Q: What are the target and the starting design, and how do they sit together?

A: The target is a bacterial VOC family protein: MYNALHTAAQQPHKQRGGDTMKVTRFSGLNVNAADFDTTVKFYEDVLGATVNVRHQVAGVDVARMSLGGVGIGLFDASGGDRPGVPHHTFVMEWGEDMDATIKTLEGRGAKVEGTRQHGEGPGYSVYVNDPSGNRIELSTDPN

The starting design is a 73-residue minibinder: GVREYKYTLVVAFPLNPDKTAKEIVEDAREKSKKEIEDFKKKHGIPENTKAIINYDIIPSEGKIYVSVYYEKQ

The two are predicted to dock like this:
């Protein structure tokens, strides 16, 4: 059993306080790029996106872009799809700790596919797949 | 302007299936401290350089990743 991801589901009291993890808004989407540099240029030159950040996430090159008021994360997928790369990111209302959020989602029937602790502050993300395999990031913070 | 990160460190550790996500993150933070310090020294990264740190639990790989990014200059 995934004790790290499933043990939190055994603590029902953690749902009572903030009891309603809820999506509050859309944050952005992420797309995989078979050819990273070519794809970044397509978004910039063809669609008019602004590239704000270039960095790596878990060893994968990423470009963070803005287009039409929406955040887009472009992930290098030349080596194939990467586990944990979300297709969509939503901001969630969060109450307690990450484990409480995991337990709430699992109690609702989700399979938690991963988490990300955002540095040393209280922010985090939880990743789930919908029944069709679309990866969703639920984030405490906007992108 | 495009923000770029000149120095990137990524380290990974096996997941402990008996731990909560919070415990796994705390353990990874402790285990990665020395490597982060050595990385900063190796590259002469100034003390005031802002870092982005993420702890990514990826069960399908059986790993937690600690990713540290320092801005250029």
């Amino acid at each position: 059993m995934y004790n790290a991801l499933h043990t939190a589901a055994q603590q029902p009291h953690k749902q009572r306080g903030g009891d309603t993890m809820k999506v509050t808004r859309f944050s952005g989407l992420n797309v995989n790029a078979a050819d990273f540099d070519t794809t970044v240029k397509f978004y910039e030159d063809v669609l008019g996106a602004t590239v704000n950040v270039r960095h790596q996430v878990a060893g994968v090159d990423v470009a963070r872009m803005s287009l039409g008021g929406v955040g887009i994360g472009l992930f290098d997928a030349s080596g194939g799809d990467r586990p944990g790369v979300p297709h969509h990111t939503f901001v969630m209302e969060w109450g307690e700790d990450m484990d409480a959020t995991i337990k709430t989602l699992e109690g609702r029937g989700a399979k938690v596919e991963g988490t990300r602790q955002h540095g040393e502050g209280p922010g985090y993300s939880v990743y789930v797949n919908d029944p069709s395999g679309n990866r969703i990031e639920l984030s405490t913070d906007p992108n | 302007g495009v923000r770029e990160y000149k120095y990137t460190l990524v380290v990974a550790f096996p997941l402990n299936p008996d731990k909560t996500a919070k415990e796994i993150v705390e353990d990874a933070r402790e285990k990665s401290k020395k490597e982060i310090e050595d990385f900063k020294k190796k590259h002469g990264i100034p003390e005031n350089t802002k870092a982005i740190i993420n702890y990514d639990i990826i069960p399908s790989e059986g790993k937690i990743y600690v990713s540290v990014y320092y801005e250029k200059q």

All structures and effects on binding here are computed, not measured. The binder's first strand pairs with target N52 and R54, its second with target T115, Q117 and G119, and its third reaches target Q56 to A58. The start of its first helix meets target D99.

Q: What do the binder replacements R3→A and S60→K do?

A: R3 pairs through its backbone with target N52 and R54 and rests on V53; S60 has no regular contact. The design is a better predicted binder, and both replacements stay. Neither new residue holds a contact, though binder I52 and N54 now reach target H55. The cause is unclear.

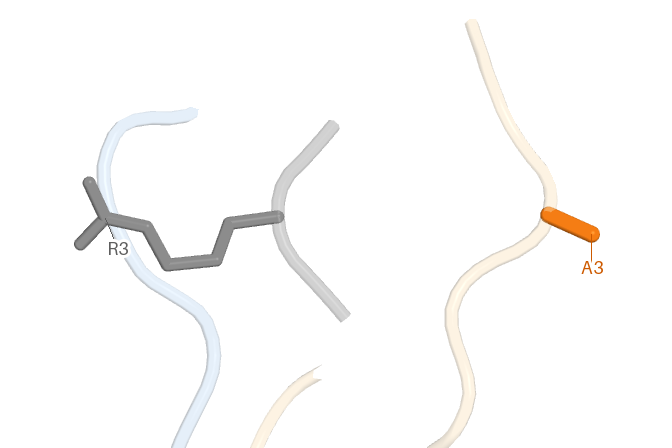
R3→A, with the old binder overlaid on the new pose and the old side chain gray, the new one orange and target residues blue in close-ups, though none is near enough here. The close-ups each come from a single predicted structure, whose polar contacts are dashed; the text goes by what most predictions agree on, which may be fewer bonds.

Q: And V10→I with N54→L?

A: V10 lies against target G59, while N54 hydrogen-bonds to target H55, R116 and the Q56 backbone. This is a much poorer predicted binder, with no reliable placement on the target. Leucine cannot make those side-chain bonds, a possible cause, though I10 may contribute.

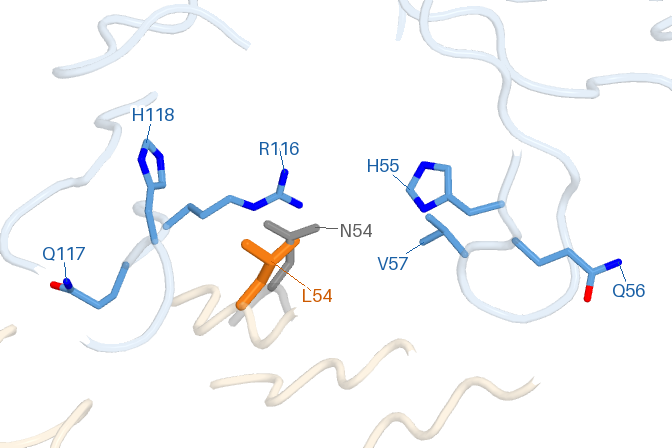
N54→L near target H55, Q56 and R116.

Q: What about Y5→F and Y69→S?

A: In the best design so far, Y5 has no stable contact and Y69 leans on target R54 and H55. The pair gives a better predicted binder and is kept. F5 now lies against R54 and H55, while S69 only grazes H55 and Q56. Shrinking one side chain may make room for the other.

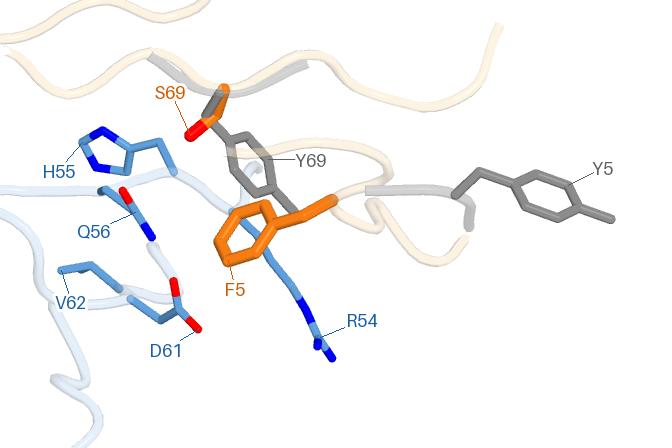
Y5→F and Y69→S near target R54, H55 and Q56, with the old binder overlaid on the new pose.

Q: How do L9→M and D18→T fare?

A: L9 just brushes target Q56, and D18 has no lasting contact. Predicted binding is essentially unchanged, so neither is adopted. Neither new side chain engages the target, and gains in first-strand pairing may offset losses elsewhere.

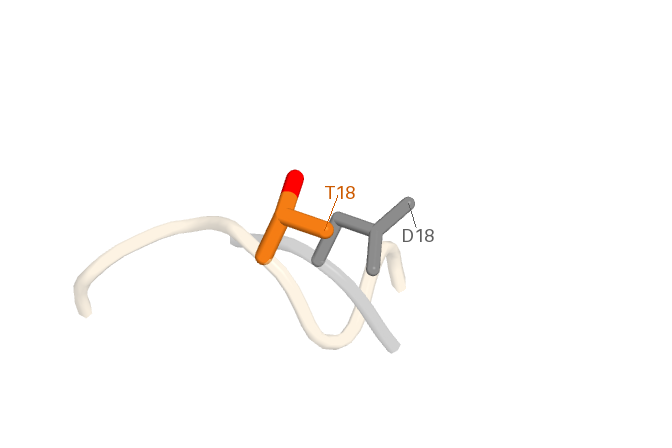
D18→T, with no target residue near enough to draw.

Q: What happens with L15→Q and A21→I?

A: L15 has no regular contact; A21, at the helix start, bonds through its backbone to target D99. A much poorer predicted binder results. I21 keeps that bond and presses on target M98 and D99, but binder F5 and T8 lose their packing. The extra bulk may shift the binder, although Q15 could also matter.

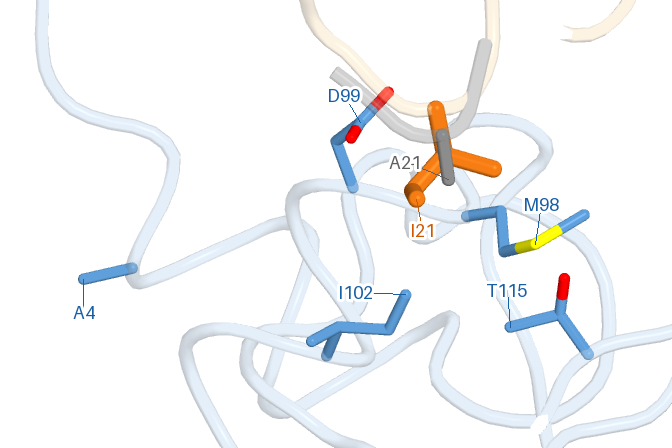
A21→I beside target M98, D99 and I102.

Q: And E4→K, K19→G and I53→L?

A: E4 grazes target R54, K19 skims target Y2 to A4, and I53 pairs with the target G119 backbone. The design is a far poorer predicted binder. It has no dependable pose, so contacts cannot show which replacement matters.

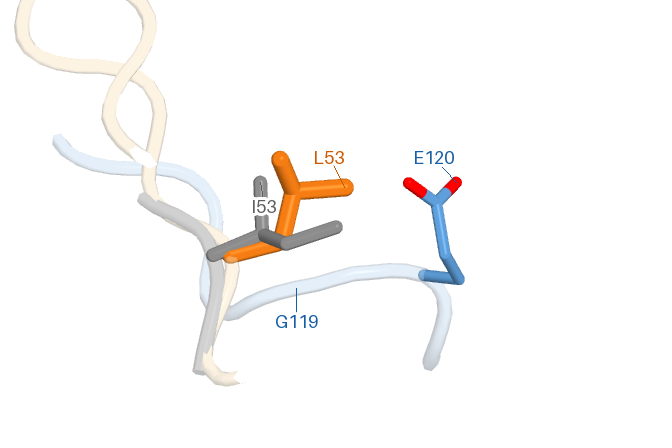
I53→L near target G119 and E120, with the variant overlaid on the earlier pose.

Q: What of T8→N, V25→T and S67→T?

A: T8 and S67 touch target Q56, S67 also bonds to the target G59 backbone, and V25 touches target Q117. Together they yield a better predicted binder, and all carry forward. N8 and T25 keep the same partners, while T67 rests on target V57 and bonds to the A58 backbone. Threonine's added methyl may suit the nonpolar V57, but no replacement is isolated.

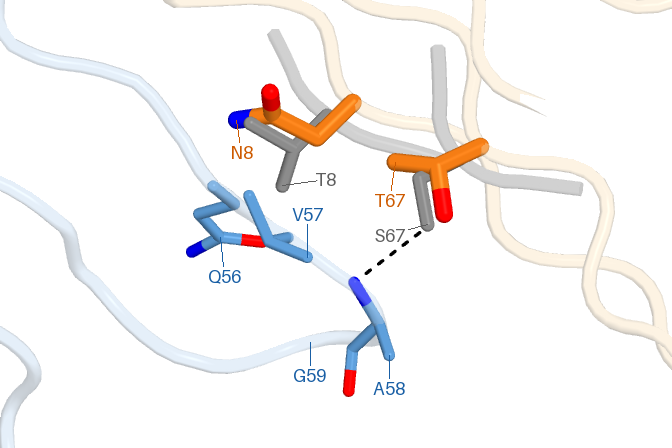
S67→T and T8→N along target Q56 to G59.

Q: How about R29→Q and N54→D?

A: R29 forms a salt bridge with target E120; N54 lies against target R116 and hydrogen-bonds to it. This design is a better predicted binder and becomes the best design so far. Q29 gives up its bridge, D54 forms one with R116, and binder N8 gains a hydrogen bond to target Q56. A negative charge plausibly suits this arginine, where the leucine design offered no polar partner, though Q29 may share the credit.

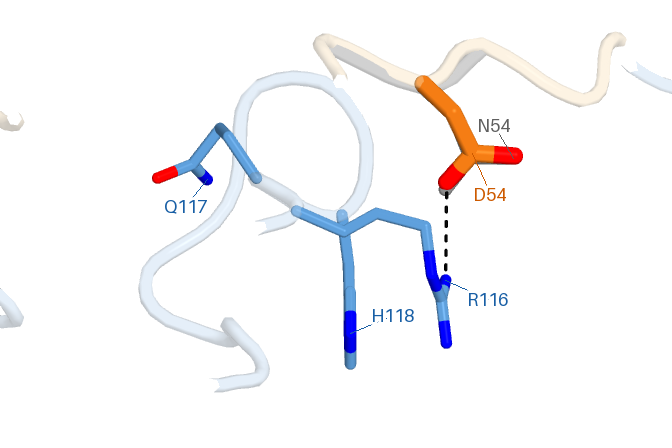
N54→D beside target R116, Q117 and H118.

Q: What comes of A3→R, T25→L and E47→D?

A: A3 pairs with the backbone of target N52 and R54, T25 touches target Q117, and E47 has no steady partner. They make a much poorer predicted binder. Those contacts persist, but binder A21 loses target M98 and binder P59 loses target G114. Larger side chains may disturb the fit; the contacts do not settle it.

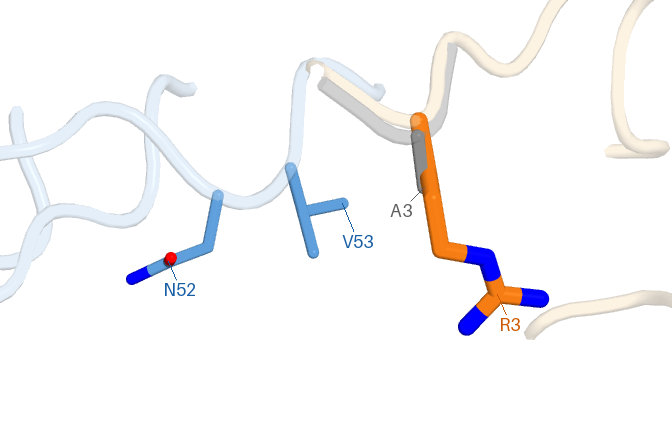
A3→R beside target N52 and V53.

Q: And Y55→A with P59→A?

A: Y55 pairs with the target Q117 backbone, covers Q117 and G119, and hydrogen-bonds to E120. P59 rests on target E113 and G114. The result is a far poorer predicted binder. A55 retains only the pairing; A59 adds a backbone bond to E113 but loses G114. Backbone bonds apparently cannot make up for the lost side chains.

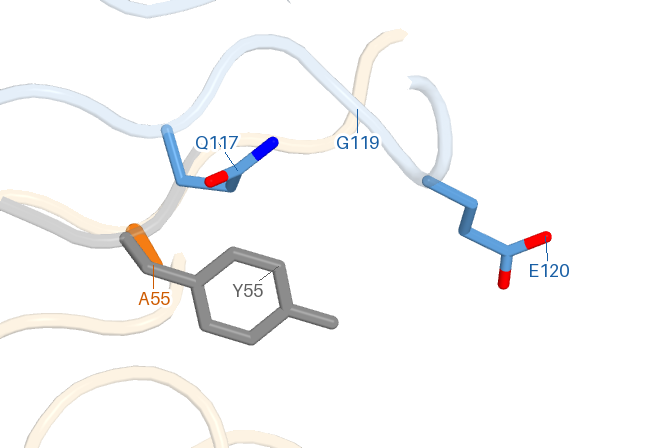
Y55→A facing target Q117, G119 and E120.

Q: What about N8→G, Y55→I and I57→R?

A: N8 bonds to target Q56, Y55 spans target Q117, G119 and E120, and I57 pairs with the target T115 backbone. This one is a poorer predicted binder. G8 lets go of Q56, and I55 retains only Q117. R57 adds a hydrogen bond to T115, seemingly too little to compensate.

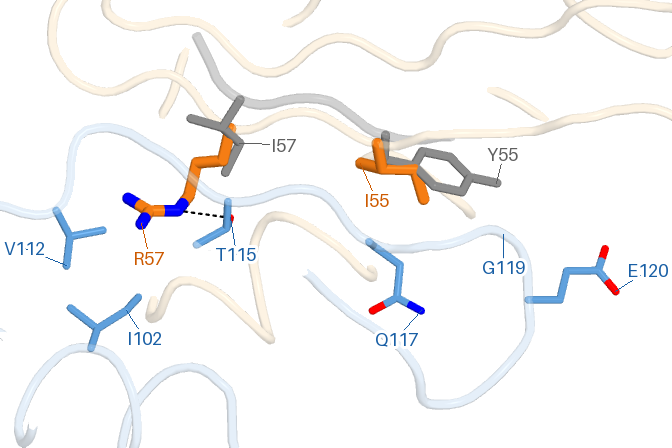
Y55→I and I57→R near target T115, Q117, G119 and E120.

Q: How do E4→R and Y55→F compare?

A: E4 lightly touches target R54, and Y55 reaches past target Q117 and G119 to bond with E120. They give a poorer predicted binder. R4 has no regular contact, and F55 holds only Q117. Phenylalanine lacks the hydroxyl that bonds to E120, a likely cost, though R4 also puts positive charge near target R54.

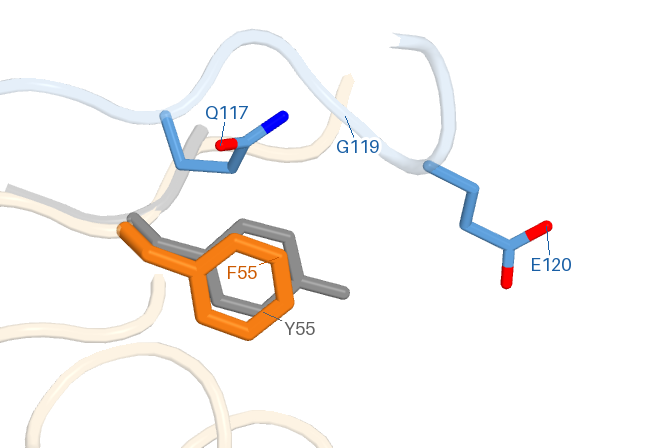
Y55→F near target Q117, G119 and E120.

Q: And I52→Q with I57→F?

A: I52 sits against target H55, and I57 pairs with target T115. Here the design is a much poorer predicted binder. Q52 hardly reaches H55, and binder S69 loses its bond to target Q56, although F57 adds packing on T115. Lost nonpolar contact at 52 may matter, or position 57 may tolerate long or bulky side chains badly.

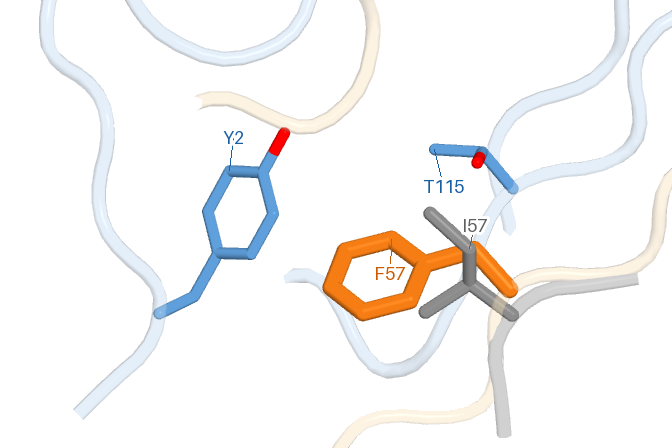
I57→F near target Y2 and T115.

Q: What do I53→Q and P59→E do?

A: I53 pairs with target G119, and P59 lies on target E113 and G114. A far poorer predicted binder emerges. Q53 keeps the pairing, while E59, like A59, bonds to the E113 backbone but loses G114. Proline's ring may fit this spot best, and isoleucine, which favors strands more than leucine or glutamine, may steady position 53.

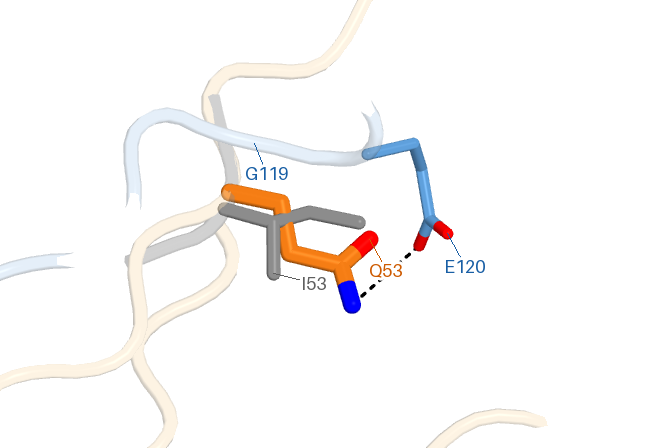
I53→Q beside target G119 and E120.

Q: What about Y55→F with I58→F?

A: Y55 contacts target Q117, G119 and E120; I58 has no stable contact. This combination is a much poorer predicted binder. F55 covers Q117 and G119 but again lacks the E120 bond, and F58 reaches target P83. The drop exceeds that of the other F55 design, suggesting F58 adds a cost.

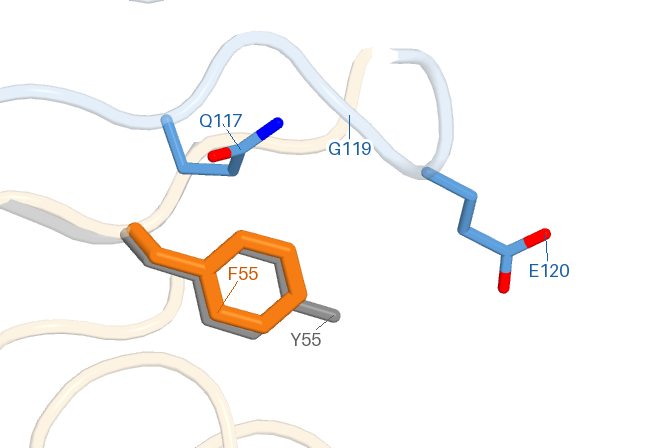
Y55→F facing target Q117, G119 and E120.

Q: And T20→N with K22→H?

A: T20 touches and hydrogen-bonds to target D99, which the K22 backbone also binds. The design comes out a far poorer predicted binder. H22 preserves the backbone bond, but N20 only touches D99. Threonine's hydroxyl may help anchor the helix start, though histidine's effect cannot be separated.

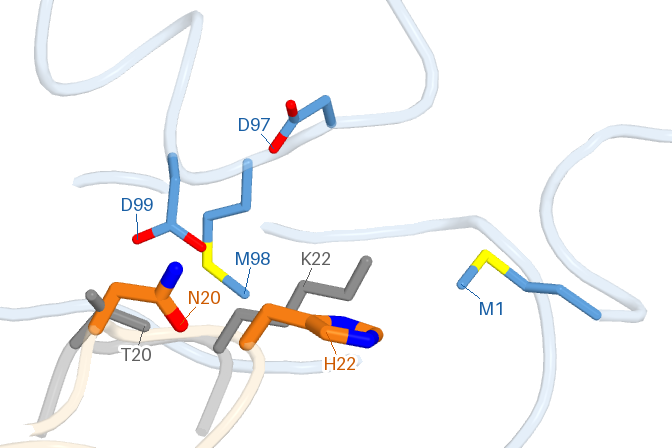
K22→H and T20→N near target D97, M98 and D99.

Q: Which design is best overall?

A: The one completed by R29→Q and N54→D, which also carries R3→A, S60→K, Y5→F, Y69→S, T8→N, V25→T and S67→T. It is a far better predicted binder than the start, with a confidently modelled interface: GVAEFKYNLVVAFPLNPDKTAKEITEDAQEKSKKEIEDFKKKHGIPENTKAIIDYDIIPKEGKIYVTVSYEKQ

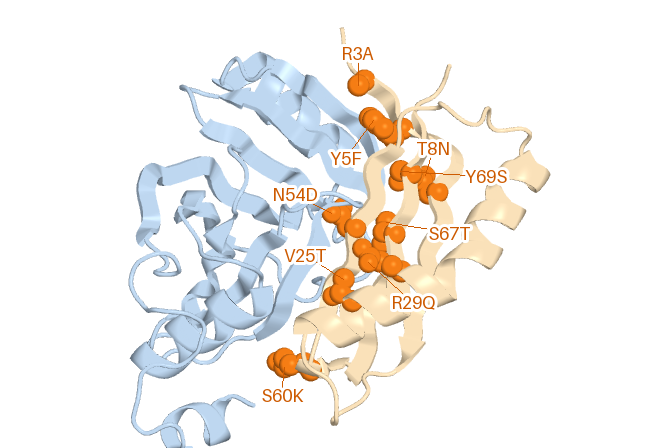
The final complex, target pale blue and binder pale orange, with side chains that differ from the start as orange spheres.

Q: What does this target want from a binder?

A: The predictions favor backbone pairing along two target strands: binder 3 and 5 with target N52 and R54, and binder 53, 55 and 57 with target G119, Q117 and T115. They favor an acid at binder 54 for target R116, tyrosine at 55 for E120, proline at 59 against E113 and G114, and threonine at 20 with a small residue at 21 beside D99. Nonpolar F5 and I52 suit target H55, while compact polar residues at 8, 67 and 69 suit Q56 and V57.

Since replacements always come in groups, these preferences are inferences. The predictions argue against removing the hydroxyl at binder 55, putting leucine at 54, replacing I53 or P59, and adding bulk at 21, 57 or 58, even where that creates new contacts.